User: The target is cytidine deaminase from an unclassified Spiroplasma. Where does this antibody Fv sit on it?

Target: MEKDYLKILKELSNNSYSPYSKFQVAAIVQIKDDIIIKGVNVENIAYGETICAERVALMQAYTQGFTKKDLIAIHLYTKIGITPCGSCRQVMSELLTANCQVYIYNETEIVGVYKNEQLLPNRFKSIN

Starting design: VH: QVQLVQSGAEVKKPGASVKVSCKASGYTFTDYLINWVRQATGQGLEWMGWMDPLIAAAGYAQKFQGRVTMTRNTSISTAYMELSSLRSEDTAVYYCARLVLGTGGGFGNGMDVWGQGTTVTVSS VL: QSVLTQPPSVSAAPGQKVTISCSGSSSNLGRFGVYWYQQLPGTAPKLLIYSNDKRPSGIPDRFSGSKSGTSATLGITGLQTGDEADYYCGTRDDIGKLRYVFGGGTKLTVL

Folding the sequences together gives this model.
């Protein structure tokens, strides 16, 4: 029985603390088919203190003793289906494997499927 | 060697359904999306949809929405495409193809391995 | 009626060059790399060029690709009779959905 990630994400997004942007984000880190770790964005009036949904989920995964090889996918929901911001991509590049799948949802369907390395494609190229 | 091997030719009557299988070997089945593409005789390639073996998700071209279902069985590394309410214009060769999602080797978003094709003939 | 526009046919003599164009829009070629596929008579398509200008292992360097804006080009030099095939461009189309699109195909005849 496959999970309905979109349904879980939509319900979860209602828990977002987003009084400043009104922009709800939900994330699910997938460990195994049946094990998930949830996150929502938690905003702060001091913008630099805002924590994105993907970071919330990833910090919990590591706190529960999982490592990057245990994290097989991350699922990201916004009403309009936007991709992670640059700072969240940087956190994901550190805490997820290159081959980890990244799913982007709008309110009706999956609108993007990526490997994590696609989100920061120039990182190793610019070292030279 | 990476291969996609499809089920054999099918002959169907209008109104029936067909289910084509596509068995993957030589790679980790759940690491790549499977696309389905068809080609009527003398016509171009027509993209039908994608299926993600990791989470069993699929997305379909609008033309096929409501008539196509794309599934998989990970224990035997096999993808399936089922097309229902068949019409004569569904007569075509149906291909599965592996979509590379930008990991090592740099093929991202390209269909790098194709099945041999399955001919489906719909005739009355 | 294909989303990507290709000429229906091109021809040239053995040893010569041809180019095959592929024209799209900002929602596809303007955002995503182009992929070229060769389909020899009676066979499945084969990936020929990926990510605009890169060749998979085993594809000779007389096949080349380029993309500028919403247009892409496949170049073939040193034409051989074995190059006689249909050629398709393909890419993602991001009109609010995860979708793939092909050009209508170009039949190459080597005369």
């Amino acid at each position: 029985m496959e999970k309905d990630y979109l349904k879980i994400l939509k319900e979860l997004s209602n828990n977002s603390y987003s009084p400043y942007s009104k922009f709800q984000v939900a994330a699910i880190v997938q460990i195994k088919d049946d094990i998930i770790i949830k996150g929502v964005n938690v905003e702060n009036i001091a913008y630099g203190e805002t924590i994105c949904a993907e970071r919330v989920a990833l910090m919990q995964a590591y706190t529960q003793g999982f490592t990057k090889k245990d994290l097989i996918a991350i699922h990201l929901y916004t009403k309009i289906g936007i991709t992670p911001c640059g700072s969240c991509r940087q956190v994901m590049s550190e805490l997820l494997t290159a081959n980890c799948q990244v799913y982007i949802y709008n309110e009706t369907e999956i609108v993007g499927v990526y490997k994590n390395e696609q989100l920061l494609p120039n990182r190793f190229k610019s070292i030279n | 060697q990476v291969q996609l091997v499809q089920s054999g030719a099918e002959v169907k009557k209008p109104g029936a359904s067909v289910k084509v299988s596509c068995k993957a070997s030589g790679y980790t089945f759940t690491d790549y999306l499977i696309n389905w593409v068809r080609q009527a005789t003398g016509q171009g390639l027509e993209w039908m949809g994608w299926m993600d073996p990791l989470i069993a998700a699929a997305g379909y071209a609008q033309k096929f929405q409501g008539r196509v279902t794309m599934t998989r069985n990970t224990s035997i590394s096999t993808a399936y495409m089922e097309l229902s309410s068949l019409r004569s214009e569904d007569t075509a060769v149906y291909y599965c193809a592996r979509l590379v999602l930008g990991t090592g080797g740099g093929f991202g978003n390209g269909m790098d391995v194709w099945g041999q094709g399955t001919t489906v003939t719909v005739s009355s | 009626q294909s989303v990507l526009t290709q000429p229906p046919s091109v021809s040239a003599a053995p040893g010569q060059k041809v180019t095959i164009s592929c024209s799209g829009s900002s929602s596809n070629l303007g955002r995503f790399g182009v992929y070229w596929y060769q389909q020899l008579p009676g066979t499945a398509p084969k990936l020929l060029i990926y990510s605009n200008d890169k060749r998979p292992s085993g594809i000779p360097d007389r096949f080349s690709g380029s993309k500028s804006g919403t247009s892409a080009t496949l170049g073939i030099t040193g034409l051989q009779t074995g190059d006689e095939a249909d050629y398709y461009c393909g890419t993602r189309d991001d009109i609010g959905k995860l979708r793939y699109v092909f050009g209508g195909g170009t039949k190459l005849t080597v005369l």

Model: Mostly on strands, around target Q101, Y103, I110 and V113. Every structure and outcome here is a computed prediction, not a measurement. Numbering runs sequentially along each chain rather than following an antibody scheme.

User: What does heavy-chain L54I+G102S do in the first round?

Model: Predicted binding is greatly reduced. Heavy-chain L54 in CDR-H2 rests against target Q101, while G102 in CDR-H3 grazes target E117 and Q118. The variant cannot be placed reliably, and either change could be responsible.

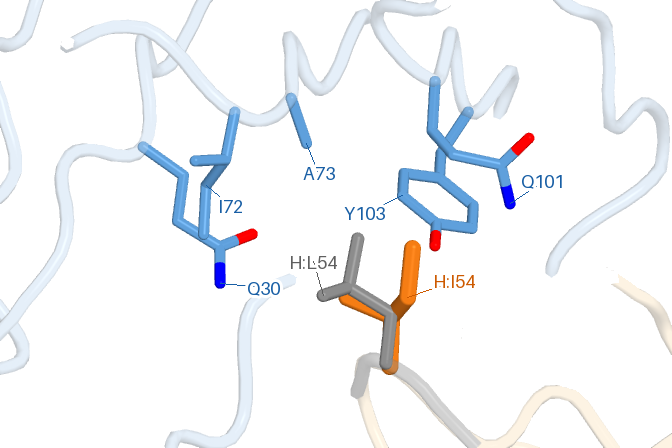
Heavy-chain L54I near target Q101 and Y103, with the old side chain gray, the new one orange and target residues blue. Throughout, dashed lines are the polar contacts of just the one model drawn; some don't hold up in repeat predictions, and the text doesn't count them.

User: And heavy-chain T103D+N109Y, in CDR-H3?

Model: Predicted binding is improved, making this the incumbent. Heavy-chain N109 only brushes target Q118, whereas the longer tyrosine hydrogen-bonds to the backbone of target V113. Light-chain R92 gains a hydrogen bond to target V111's backbone. These may outweigh the backbone bond that heavy-chain position 103 loses to target E117.

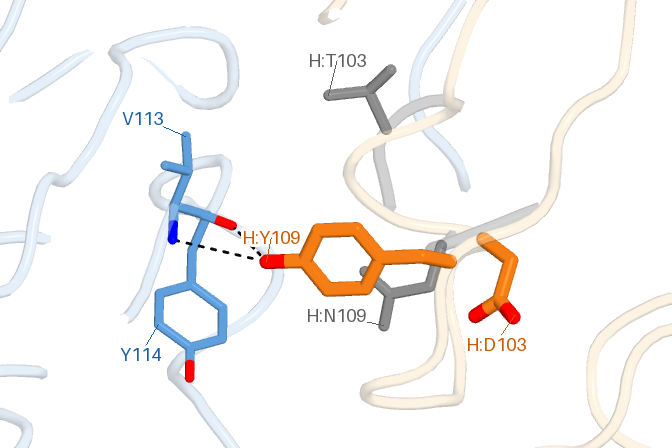
Heavy-chain T103D+N109Y near target V113 and Y114, with the old binder laid onto the new pose.

User: What about heavy-chain Y109V?

Model: It reduces predicted binding. Valine is short, lacks a hydroxyl and makes no lasting contact, suggesting that tyrosine's bond to target V113 helps this incumbent.

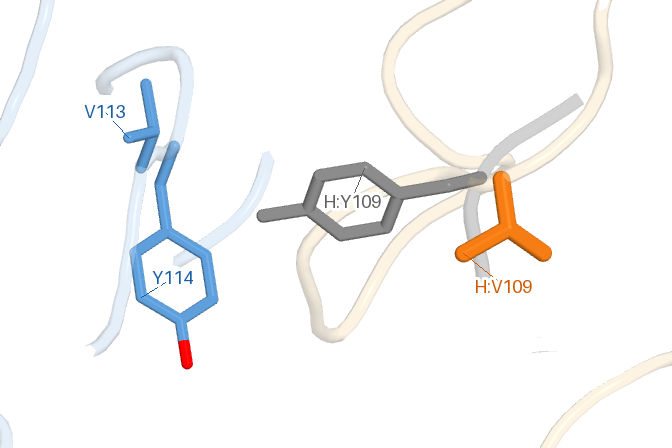
Heavy-chain Y109V beside target V113 and Y114.

User: How does heavy-chain A57S+L101M+D103E fare?

Model: Predicted binding is sharply reduced, with no dependable pose. In the incumbent, heavy-chain L101 lies against target V113 and K115 and makes a backbone hydrogen bond to target Q118. Heavy-chain A57 and D103 make little or no contact, so replacing leucine is the suspected cause, though it isn't isolated.

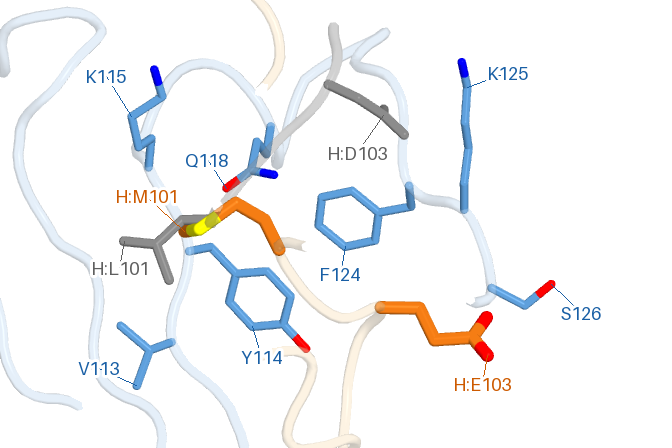
Heavy-chain L101M+D103E near target V113, K115 and Q118.

User: What happens with heavy-chain I55L+G105P?

Model: The pair greatly reduces predicted binding and leaves the pose uncertain. Heavy-chain I55 in CDR-H2 nestles against target Y5, H75 and Y103, while heavy-chain G105 has no stable contact. Leucine's different branching might fit those rings poorly, or proline might distort CDR-H3.

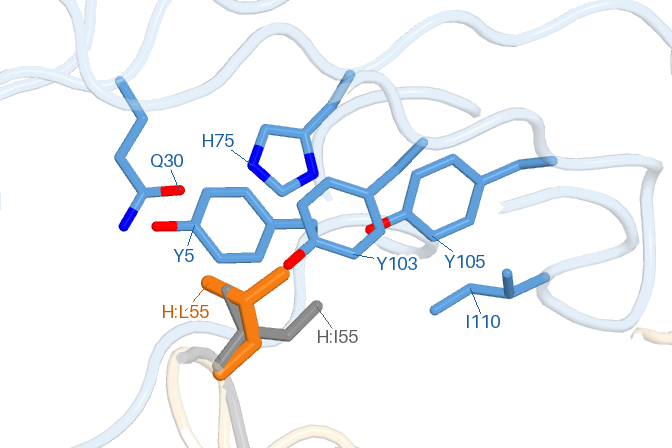
Heavy-chain I55L near target Y5, H75 and Y103, with the variant laid onto the earlier pose.

User: And light-chain R99Y, in CDR-L3?

Model: Predicted binding is reduced. Arginine forms a salt bridge with target E109, and neutral tyrosine finds no steady partner. The positive charge probably matters here.

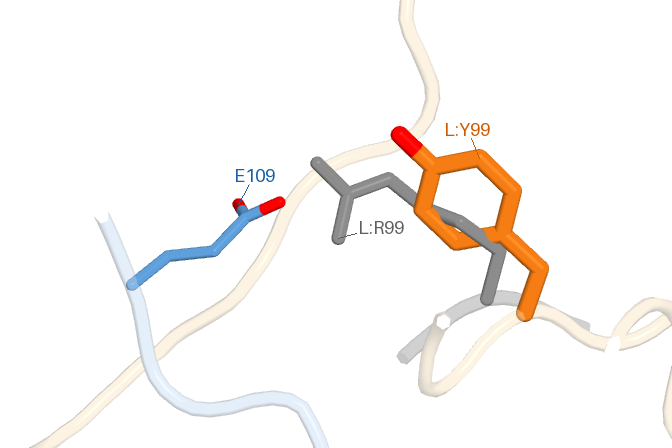
Light-chain R99Y beside target E109.

User: What does heavy-chain D31S do in CDR-H1?

Model: This change reduces predicted binding. Serine keeps the backbone hydrogen bond to target K115 but loses aspartate's bond to target N99, perhaps because it is too short.

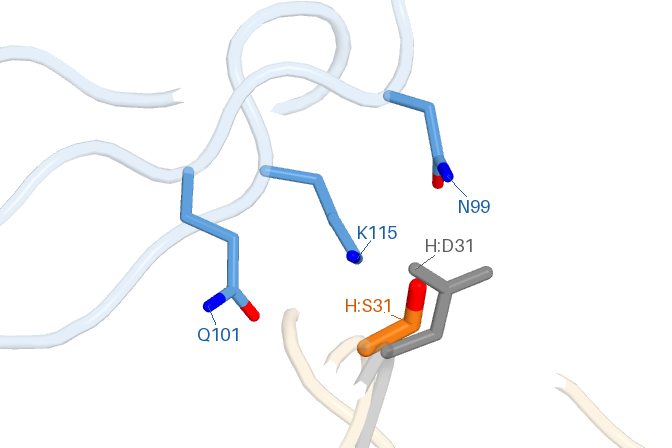
Heavy-chain D31S near target N99 and K115.

User: How about heavy-chain T30S+L54S?

Model: Predicted binding is much reduced, and no trustworthy pose emerges. Heavy-chain T30 only skims target Q101, whereas heavy-chain L54 packs against it. Both rounds that replace this leucine fare badly, hinting that its shape matters, but each includes another change.

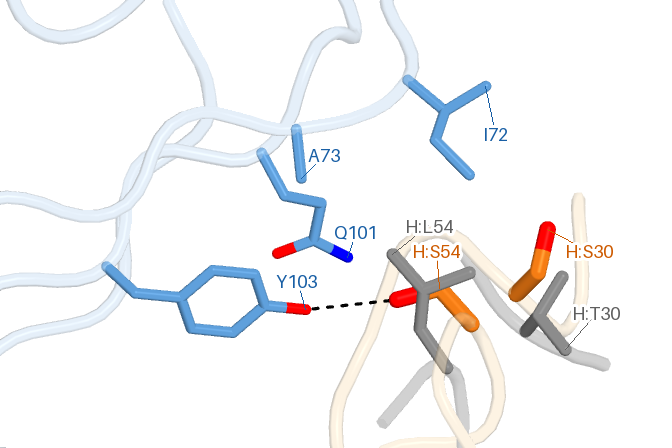
Heavy-chain T30S+L54S near target I72, A73, Q101 and Y103.

User: And heavy-chain D31F?

Model: A large reduction in predicted binding follows. The ring leans on target N99 and the backbone bond to target K115 survives, but the hydrogen bond to N99 goes. As with serine, losing that polar pairing appears costly, and bulk may add to the penalty.

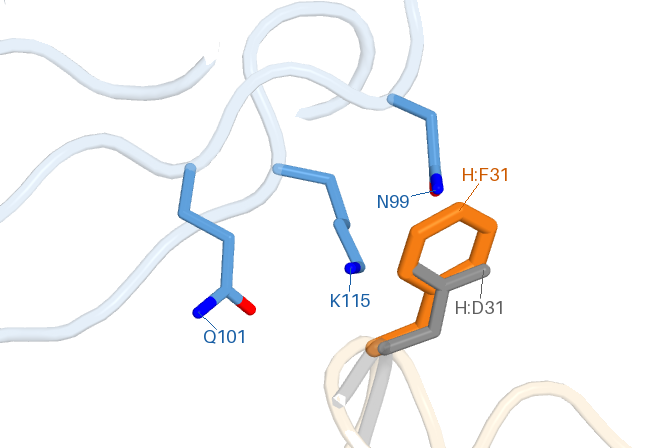
Heavy-chain D31F near target N99 and K115.

User: What comes of heavy-chain D52A, in CDR-H2?

Model: It improves predicted binding and joins the incumbent. Alanine gives up a hydrogen bond to target Y103 but still sits against it. Heavy-chain T30 gains a backbone bond to target Q101 and heavy-chain L33 meets target V113, while heavy-chain D31 loses its backbone bond to target K115. Burying aspartate's charge may cost more than its hydrogen bond repays.

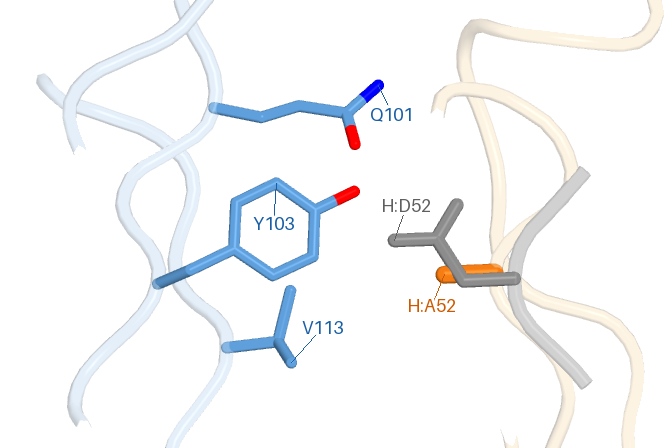
Heavy-chain D52A near target Q101, Y103 and V113.

User: What about heavy-chain A52D+F107I+Y109N?

Model: Predicted binding is greatly reduced. Aspartate hydrogen-bonds to target Q101 and Y103, but isoleucine loses phenylalanine's packing against target Y114, and asparagine loses tyrosine's bond to target V113. Among other shifts, light-chain R92 lets go of target V111. The new polar contacts apparently fail to compensate, though no single change can be blamed.

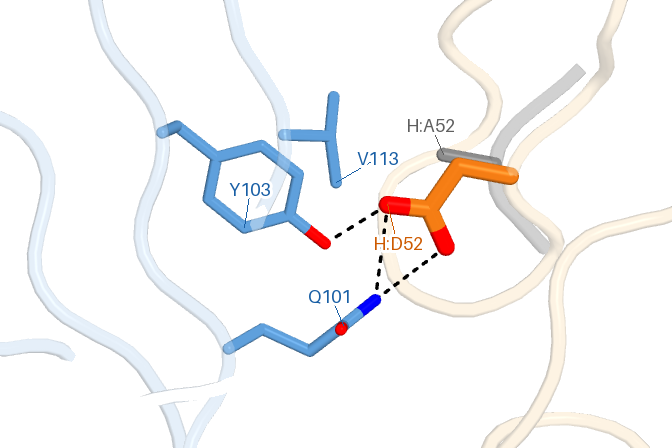
Heavy-chain A52D near target Q101, Y103 and V113.

User: And light-chain L29I, in CDR-L1?

Model: Predicted binding is essentially unchanged, so the incumbent stays. Neither side chain engages the target steadily. Light-chain K97 stops packing against target E109, at no evident cost.

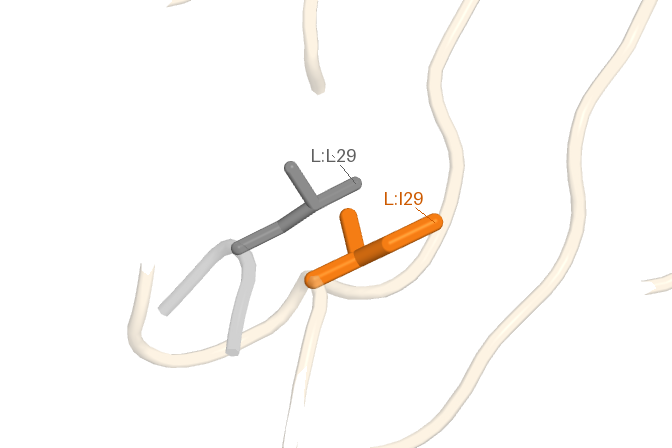
Light-chain L29I, with no target residue close enough to draw.

User: How does heavy-chain V100P+G105P fare together with light-chain L29I?

Model: Predicted binding is improved, and all three changes enter the incumbent. None of these positions holds a target contact before or after. Heavy-chain L33 and Y109 lose their contacts with target V113, and light-chain R92 loses a hydrogen bond to target Y114, so contacts don't explain the gain. The prolines may stiffen CDR-H3 in a useful shape. Tolerance of G105P here also casts suspicion on I55L in the earlier pair.

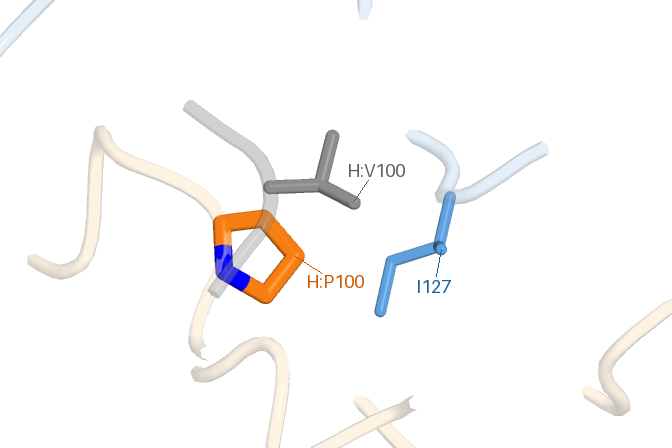
Heavy-chain V100P near target I127.

User: What does heavy-chain Y109N do now?

Model: It leaves predicted binding about the same, and the incumbent keeps tyrosine. That residue now only grazes target Q118, and asparagine makes no lasting contact. With the bond to target V113 already gone, there seems little to lose.

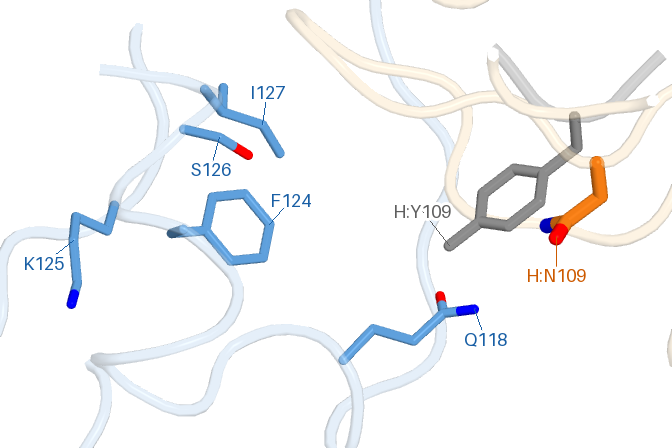
Heavy-chain Y109N near target Q118, F124 and I127.

User: Which design is best overall?

Model: The one carrying heavy-chain D52A+V100P+T103D+G105P+N109Y and light-chain L29I. Its predicted binding is greatly improved over the start, and its interface is modelled with confidence.

Final design: VH: QVQLVQSGAEVKKPGASVKVSCKASGYTFTDYLINWVRQATGQGLEWMGWMAPLIAAAGYAQKFQGRVTMTRNTSISTAYMELSSLRSEDTAVYYCARLPLGDGPGFGYGMDVWGQGTTVTVSS VL: QSVLTQPPSVSAAPGQKVTISCSGSSSNIGRFGVYWYQQLPGTAPKLLIYSNDKRPSGIPDRFSGSKSGTSATLGITGLQTGDEADYYCGTRDDIGKLRYVFGGGTKLTVL

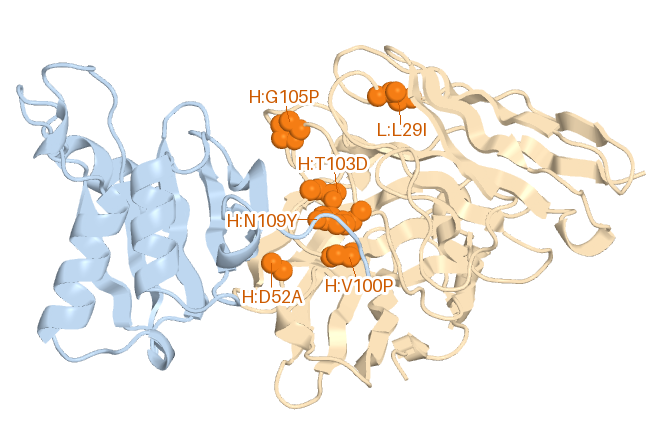
The whole final complex, with the target pale blue, the binder pale orange and side chains that differ from the start as orange spheres.

User: So what does this target want from a binder?

Model: The predictions favor closely fitted nonpolar side chains on its strands: heavy-chain L54 against target Q101, heavy-chain I55 against target H75 and Y103, and heavy-chain L101 against target Q101, V113 and Y114. These three are only changed in combinations, so their importance is inferred. Beside target Y103, small, uncharged alanine is preferred to aspartate at heavy-chain position 52.

Around that core, they favor specific polar partners: heavy-chain D31 for target N99, and positively charged light-chain R99 for target E109. Heavy-chain G102 and light-chain R92 hydrogen-bond to the target backbone at V113 and V111, respectively. Heavy-chain Y109 appears useful only while it reaches that backbone, and the CDR-H3 prolines may help indirectly.

The predictions argue against reshaping the core leucines and isoleucine, even conservatively, returning a negative charge to heavy-chain position 52, or trading those polar partners for aromatic bulk or a shorter side chain.